The target is a PTS sugar transporter from Brevibacterium: MDKAEQIVAGLGGADNIEDIEACITRLRVEITDGSQVDEAALKAAGAFGVVSQGEIVQVVVGPEADILVDDIKDLLP

The starting antibody Fv, numbered sequentially along each chain: VH: EVQLVQSGAEVKKPGASVKVSCKASGYTFTSHDMYWVRQAPGQGLEWIGEISTKFGVPNFNEKFKSRATLTVDTSTSTAYLELSSLRSEDTAVYYCARLSRKDYWGQGTLVTVSS VL: DIQMTQSPSSLSASVGDRVTITCKASQNIYFLVAWFQQKPGKAPKGLIYSANILFSGVPSRFSGSGSGTDFTLTISSLQPEDFATYYCQQLLEYPLTFGQGTKVEIK

In silico complex, binder last:
């Protein structure tokens, strides 16, 4: 699985992702069901950190954030 | 042309509140977070916090969390920093910024807290 | 909180000099550091993010290096417009702390 696919899986799958945006080093993801988010899987996918705040999960990914957002959007319905 | 235009300088007394605005233009406001940084006279940069303009969710430096409020109004493409219970140590220039592959900064808002 | 310690706190240099500024993080931040330039009375300007990637429009005489805890900003040939204060910032975890700054002065 490539990095974008691993991140989507760690976020609980494409159906669990409502929306996503990038910052310099972070993904900000709106999640439907926070219990499906697997922080250990996200770190195994290469995340340097994961921060959850209600329905928003931040995944620290480094300089690839913009590219990863585009790749992740391609995996969403 | 991307621009961040901040509200004008403020003079406040200790115990008051201040609300600094940052109006964005030239890009889709909800595509980037808004960062807030301050700088006291003769001092370095201090990160206050950030807000997701898309989701309206802030993250604060814990130092400010009890006194600071970050909000956005997507209908006017404007971000706001409100700081309450002002002290003389809050005298600083306050900046908003959009950080991406190209960074953009507001011109700064001087807030002076004096009795 | 992650502390960012810059050195030197100030330096004097001449136009054309190679200038090196260092930043040390109190814990591993991988490569998640940015560098900013600030001139008196002006907003900061981004130079480098992710340790070694230039912000758009930044001259190639600026470069960054390092990983882990030790990072370096280099100006290969100092220009008159480069006399300023430089800050590093860690981008790993909140609060996103800055270093104390390094003032680069004309000799």
């Amino acid at each position: 699985m490539d990095k974008a696919e691993q991140i989507v899986a760690g976020l609980g799958g494409a159906d669990n992702i409502e929306d996503i945006e990038a910052c310099i080093t972070r993904l900000r993801v709106e999640i439907t069901d926070g219990s499906q988010v697997d922080e250990a899987a996200l770190k195994a996918a290469g995340a340097f950190g994961v921060v959850s705040q209600g329905e928003i999960v931040q995944v620290v990914v480094g300089p690839e954030a913009d590219i990863l957002v585009d790749d992740i959007k391609d995996l969403l319905p | 042309e991307v621009q961040l235009v901040q509200s004008g300088a403020e003079v406040k007394k200790p115990g008051a509140s201040v609300k600094v605005s940052c109006k964005a233009s030239g890009y889709t406001f909800t595509s980037h977070d808004m960062y807030w940084v301050r700088q006291a006279p003769g001092q370095g940069l201090e990160w206050i916090g950030e807000i997701s303009t898309k989701f309206g969710v802030p993250n604060f430096n814990e130092k400010f969390k009890s006194r600071a409020t970050l909000t956005v109004d997507t209908s006017t493409s404007t971000a706001y920093l409100e700081l309450s219970s002002l002290r003389s140590e809050d005298t600083a220039v306050y900046y908003c910024a959009r950080l991406s592959r190209k960074d953009y900064w507001g011109q700064g808002t001087l807030v002076t807290v004096s009795s | 909180d992650i502390q960012m310690t810059q050195s030197p706190s100030s330096l004097s240099a001449s136009v054309g000099d190679r200038v090196t500024i260092t930043c040390k993080a109190s814990q591993n931040i991988y490569f998640l550091v940015a560098w900013f330039q600030q001139k008196p009375g002006k907003a900061p300007k981004g130079l480098i993010y992710s340790a070694n990637i230039l912000f758009s429009g930044v001259p190639s005489r600026f470069s960054g290096s390092g990983s882990g805890t030790d990072f370096t900003l280099t100006i290969s040939s100092l220009q008159p417009e480069d006399f300023a204060t430089y800050y590093c910032q860690q981008l790993l975890e909140y609060p996103l702390t800055f270093g104390q700054g390094t003032k680069v002065e004309i000799k």

All structures and binding outcomes here are computed rather than measured.

Round 1 changes heavy lysine 54 to arginine, and the takeaway is that predicted binding holds steady. Arginine gives up packing against target Glu21 but retains the salt bridge to target Asp19, suggesting that either positive side chain serves. The parent sequence, meaning the best design so far, keeps lysine.

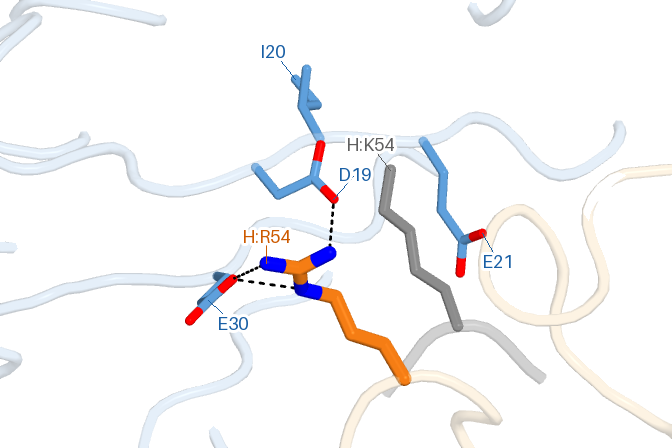
Heavy lysine 54 (gray, old) to arginine (orange, new), with target Asp19, Glu21 and Glu30 (blue). In every panel, a dashed line is a polar contact in that particular model; the text goes by what most predictions agree on, which may be fewer bonds.

In round 2, heavy phenylalanine 55 to tyrosine renders the binder far less potent in the prediction. Phenylalanine lies against target Asp19, Glu21, Arg28, Glu30 and Ile56. An added hydroxyl may not fit among them, although the variant yields no reliable structure to confirm this. Phenylalanine stays.

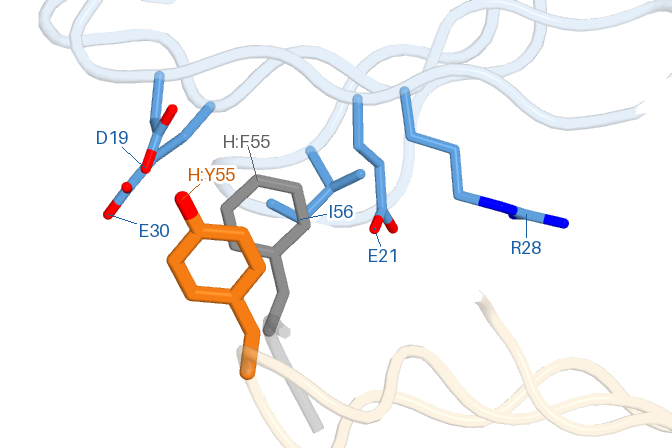
Heavy phenylalanine 55 to tyrosine, overlaid on the parent's pose, with target Arg28, Glu30 and Ile56.

Round 3 pairs light tyrosine 30 to phenylalanine with light phenylalanine 31 to methionine, and modelled binding improves. Both positions still touch target Phe48, and light Met31 also keeps the contact with target Pro63. The binder shifts, however: heavy Thr30 and Ser31 gain backbone hydrogen bonds to target Arg28, heavy Glu50 loses its salt bridge to that arginine, and heavy Asp33 escapes the like charge of target Glu21. The benefit may come from this repositioning, and neither substitution can be credited alone. Both enter the parent sequence.

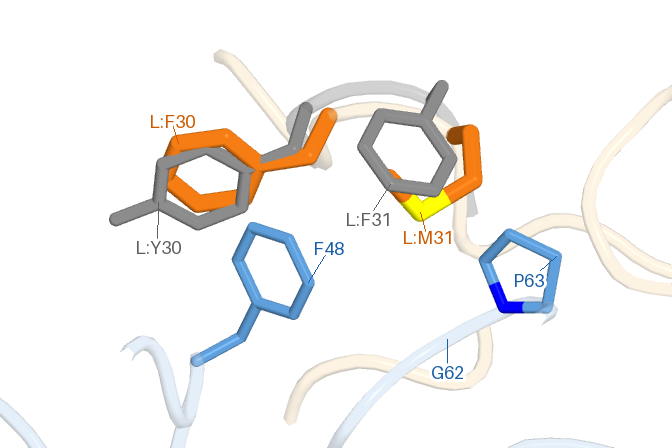
Light tyrosine 30 to phenylalanine and phenylalanine 31 to methionine, with target Phe48 and Pro63.

The round 4 variant, heavy threonine 30 to tryptophan, will presumably bind on par with the parent sequence. The hydrogen bond to target Arg28 uses the backbone and survives, which may explain why side-chain size matters little. Threonine is retained.

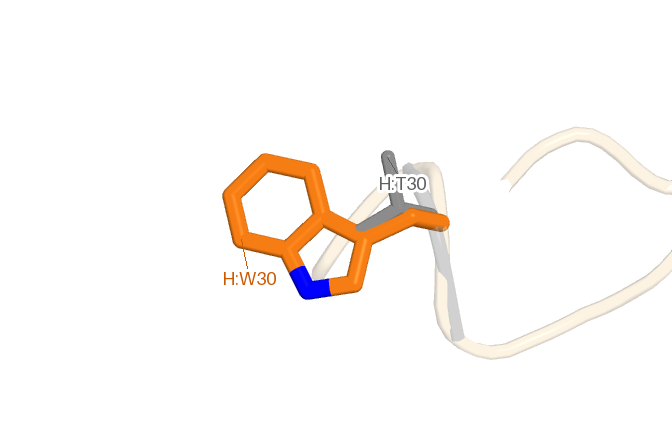
Heavy threonine 30 to tryptophan, with the old binder overlaid on the new pose and no target residue close enough to draw.

For light tyrosine 49 to valine in round 5, the takeaway is little change in predicted binding. This framework tyrosine rests against target Ile24, whereas the shorter valine only grazes it. The binder shifts, trading backbone hydrogen bonds to target Arg28 for a salt bridge from heavy Glu50, so losses and gains may cancel. Valine is not adopted.

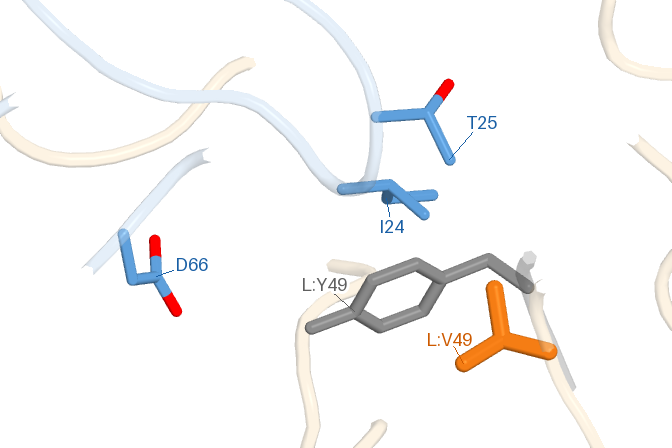
Light tyrosine 49 to valine, with target Ile24, Thr25 and Asp66.

In round 6, light tyrosine 49 to phenylalanine leaves the modelled binder neither more nor less potent. The ring still meets target Ile24, so the hydroxyl appears dispensable. The parent sequence is unchanged.

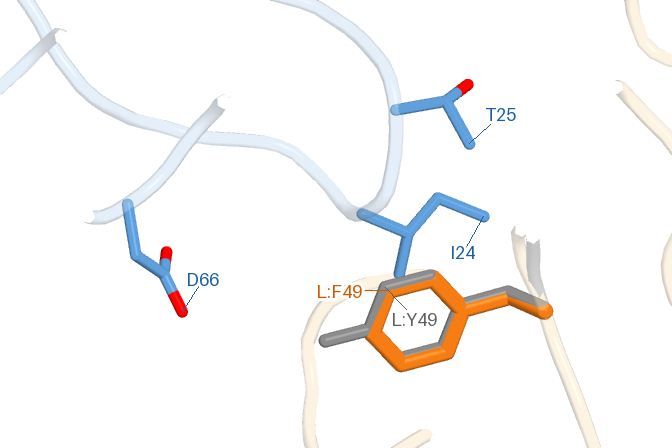
Light tyrosine 49 to phenylalanine, with target Ile24, Thr25 and Asp66.

Binding with heavy histidine 32 to methionine, in round 7, is predicted to hold. Histidine only brushes target Arg28, and methionine only brushes target Ala22, as befits a peripheral position. Histidine stays.

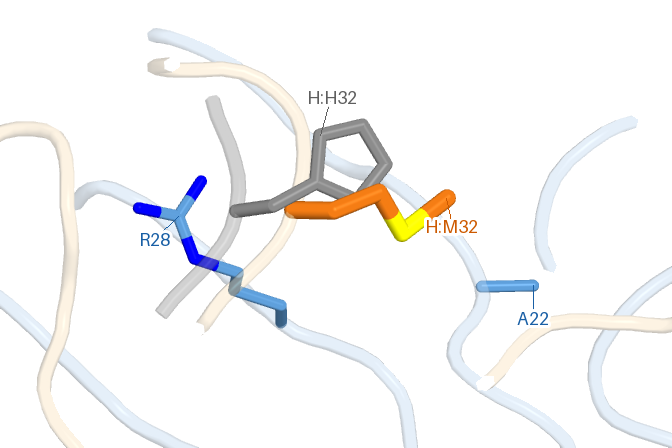
Heavy histidine 32 to methionine, with target Ala22 and Arg28.

The round 8 variant, light leucine 96 to tryptophan, is expected to bind about as well as the parent sequence. The large ring packs against target Arg26, which leucine scarcely reaches, but the loss of heavy-chain hydrogen bonds to target Arg28 and Gln58 may offset this. Leucine remains.

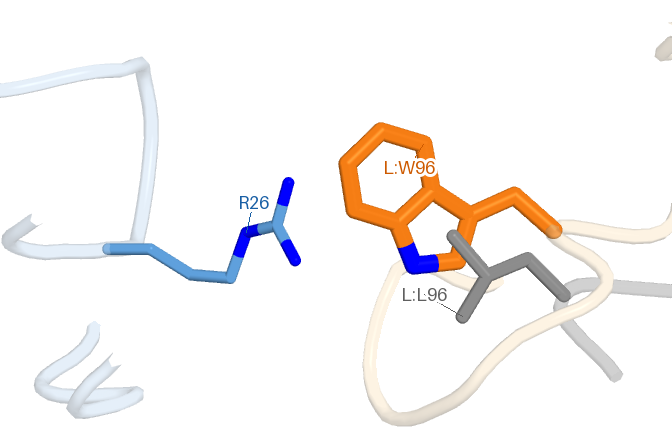
Light leucine 96 to tryptophan, with target Arg26.

Round 9 changes light leucine 32 to tyrosine, and here predicted binding deteriorates sharply. Leucine nestles among target Thr25, Phe48 and Val60, while the variant cannot be placed on the target with confidence. A long, rigid aromatic side chain is probably too large for this mostly nonpolar site. The substitution is dropped.

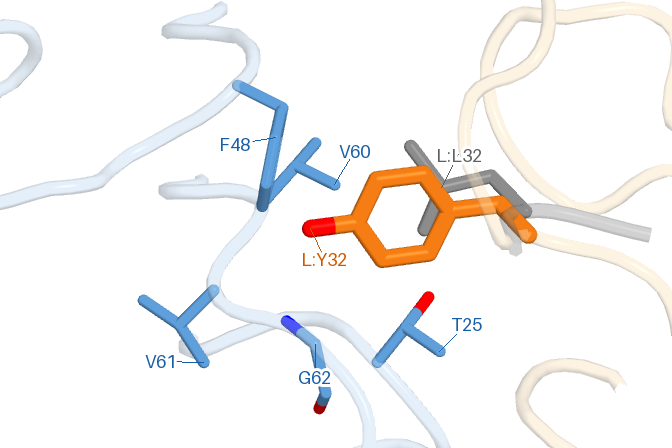
Light leucine 32 to tyrosine, with target Thr25, Phe48 and Val60.

In round 10, heavy serine 52 to leucine renders the binder more potent in the prediction. Serine touches target Gln53, whereas leucine lies against target Arg28 and Ile56. Covering the nonpolar isoleucine with a larger hydrocarbon side chain plausibly helps, as may new contacts from light Leu92 and Tyr94 to target Arg26. Leucine joins the parent sequence.

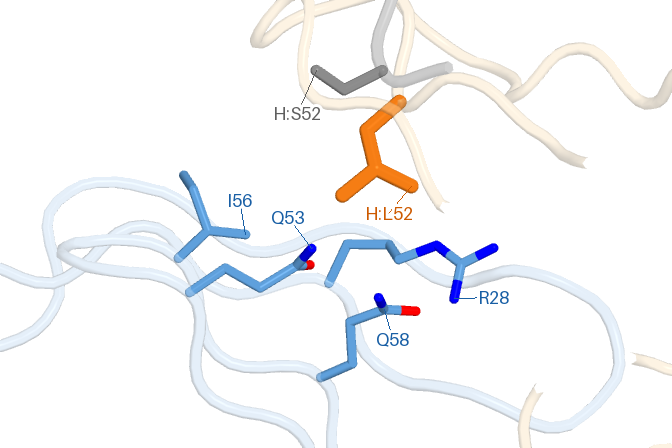
Heavy serine 52 to leucine, with the old binder overlaid on the new pose, beside target Arg28, Gln53 and Ile56.

With heavy arginine 101 to leucine in round 11, computed binding holds. Arginine forms a salt bridge with target Asp66, which leucine hardly contacts. The bridge seems to add little, as often happens when charges interact nearly as well with water. Arginine is kept.

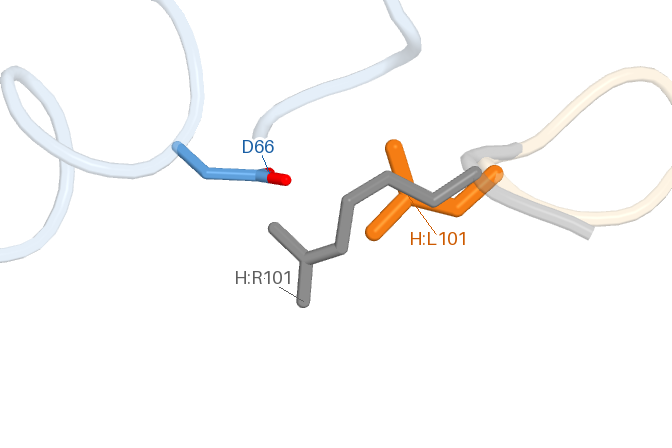
Heavy arginine 101 to leucine, with target Asp66.

The round 12 variant, light tyrosine 94 to arginine, will presumably bind far more weakly than the parent sequence. Tyrosine packs against target Arg26 and hydrogen-bonds to it and to target Gln58. Arginine touches target Val51 but forfeits those bonds and brings a positive charge beside target Arg26, which also loses its bond to the light Leu92 backbone. Repulsion and lost hydrogen bonding probably both contribute. Tyrosine stays.

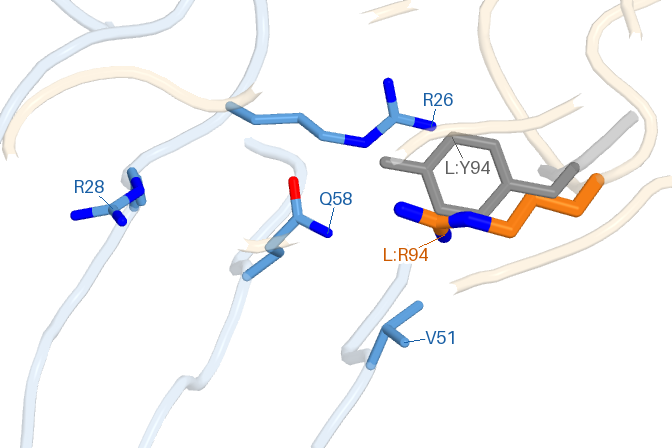
Light tyrosine 94 to arginine, with target Arg26, Val51 and Gln58.

Round 13 combines heavy aspartate 33 to glutamate with heavy valine 57 to phenylalanine, and the takeaway is that predicted binding deteriorates. Glutamate preserves the salt bridge to target Arg28 and adds contact with target Cys23. Phenylalanine meets target Ile56, whereas valine meets target Gln53. These contacts do not explain the decline or show which substitution causes it, and neither is kept.

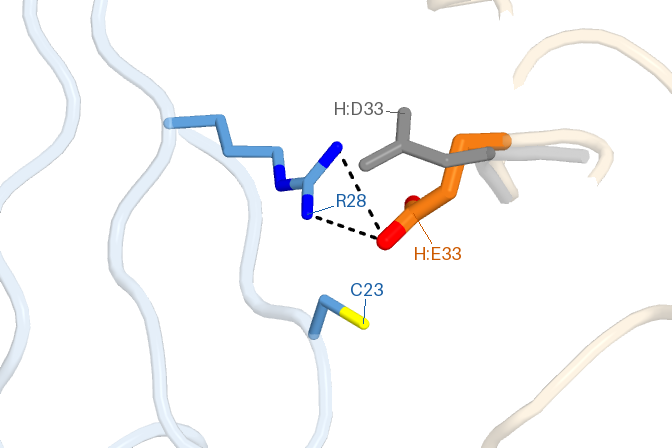
Heavy aspartate 33 to glutamate, with target Cys23 and Arg28.

In round 14, heavy arginine 101 to tyrosine and light leucine 96 to aspartate together leave predicted potency about the same. Tyrosine replaces the salt bridge to target Asp66 with hydrogen bonds to that residue and to the backbone of target Ile24. Aspartate, like leucine, only skims target Arg26 and forms no salt bridge. Both positions appear tolerant, and the parent sequence stands.

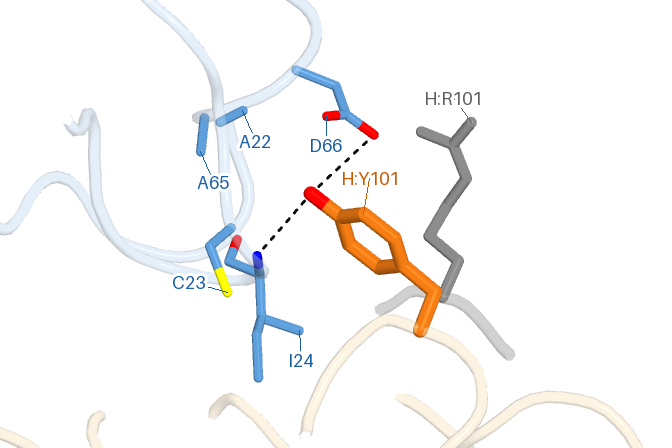
Heavy arginine 101 to tyrosine, with target Ile24 and Asp66.

With heavy aspartate 33 to serine and heavy glutamate 50 to aspartate in round 15, modelled binding worsens. In the current parent sequence, both acids form salt bridges to target Arg28. Heavy Asp50 maintains its bridge, but heavy Ser33 offers only a hydrogen bond. Weaker charge pairing is a plausible cause, although neither substitution is tested alone. Both are discarded.

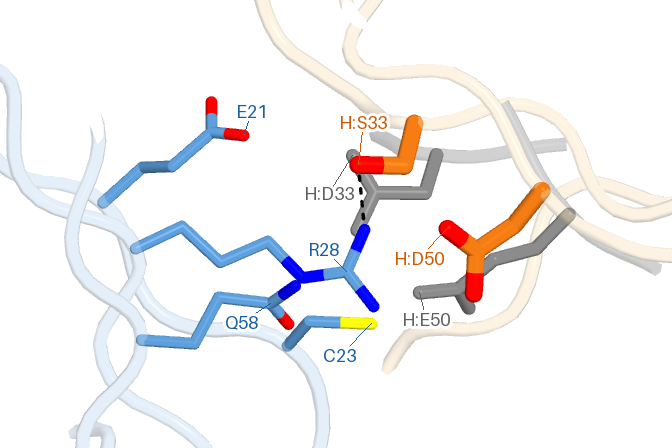
Heavy aspartate 33 to serine and glutamate 50 to aspartate, with target Glu21, Cys23, Arg28 and Gln58.

The round 16 variant, light leucine 32 to isoleucine, is expected to bind more strongly than the parent sequence. Both isomers contact target Thr25, Phe48 and Val60, while elsewhere heavy Thr30 regains its backbone hydrogen bond to target Arg28. Branching nearer the backbone may fit the site better, though the local contacts do not establish this. Isoleucine is carried forward.

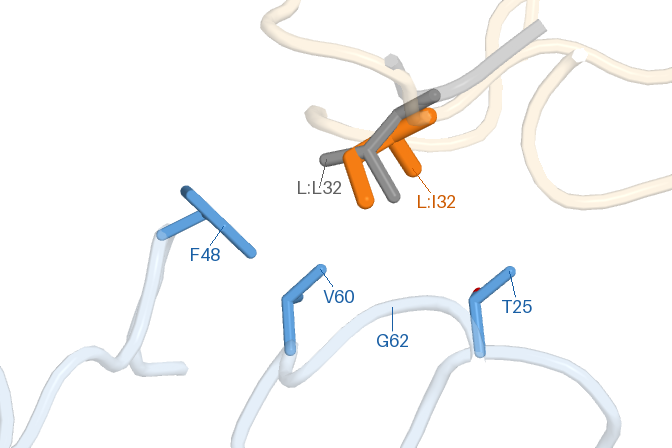
Light leucine 32 to isoleucine, with target Thr25, Phe48 and Val60.

For heavy lysine 54 to valine in round 17, the takeaway is that predicted binding deteriorates. Valine packs against target Arg28 and Ile56 but cannot replace lysine's salt bridges to target Asp19 and Glu30. Since arginine is tolerated in round 1, positive charge seems to be what matters. Lysine stays.

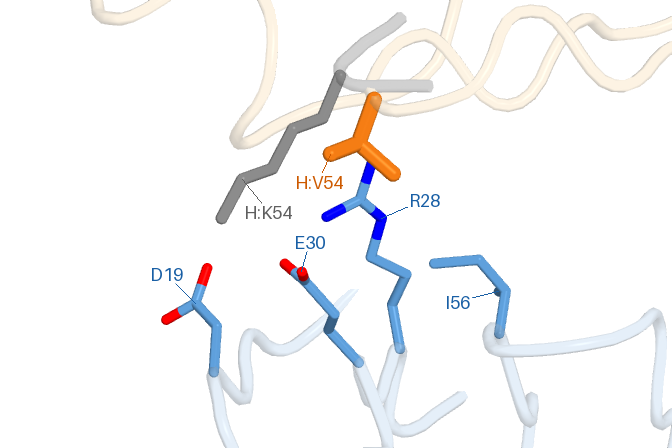
Heavy lysine 54 to valine, with target Asp19, Arg28, Glu30 and Ile56.

The best design is the parent sequence from round 16, predicted to bind far better than the start through a confidently modelled interface. It carries heavy Leu52 and light Phe30, Met31 and Ile32: VH: EVQLVQSGAEVKKPGASVKVSCKASGYTFTSHDMYWVRQAPGQGLEWIGEILTKFGVPNFNEKFKSRATLTVDTSTSTAYLELSSLRSEDTAVYYCARLSRKDYWGQGTLVTVSS VL: DIQMTQSPSSLSASVGDRVTITCKASQNIFMIVAWFQQKPGKAPKGLIYSANILFSGVPSRFSGSGSGTDFTLTISSLQPEDFATYYCQQLLEYPLTFGQGTKVEIK

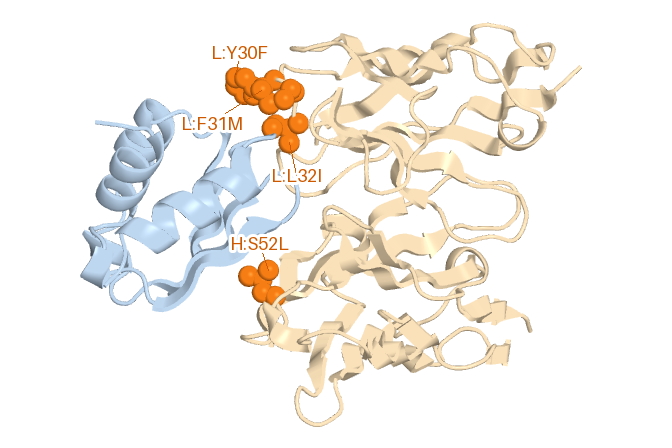
The final complex, with the target pale blue, the binder pale orange and the substituted side chains as orange spheres.

On the heavy chain, the predictions favor complementary charges beside nonpolar packing. Heavy Asp33 pairs with target Arg28, a positive side chain at heavy position 54 faces target Asp19 and Glu30, and heavy Leu52 and Phe55 cover target Ile56. On the light chain, they favor hydrophobic residues at positions 30 to 32 around target Phe48, with isoleucine the best tried at 32, and light Tyr94 for hydrogen bonding to target Arg26 and Gln58.

Heavy positions 30, 32 and 101 and light positions 49 and 96 accept the substitutions tried without predicted gain. The predictions argue most strongly against tyrosine at heavy 55 or light 32, and against arginine at light 94, beside target Arg26. They also disfavor removing the charge at heavy 54, along with both paired substitutions that replace heavy Asp33.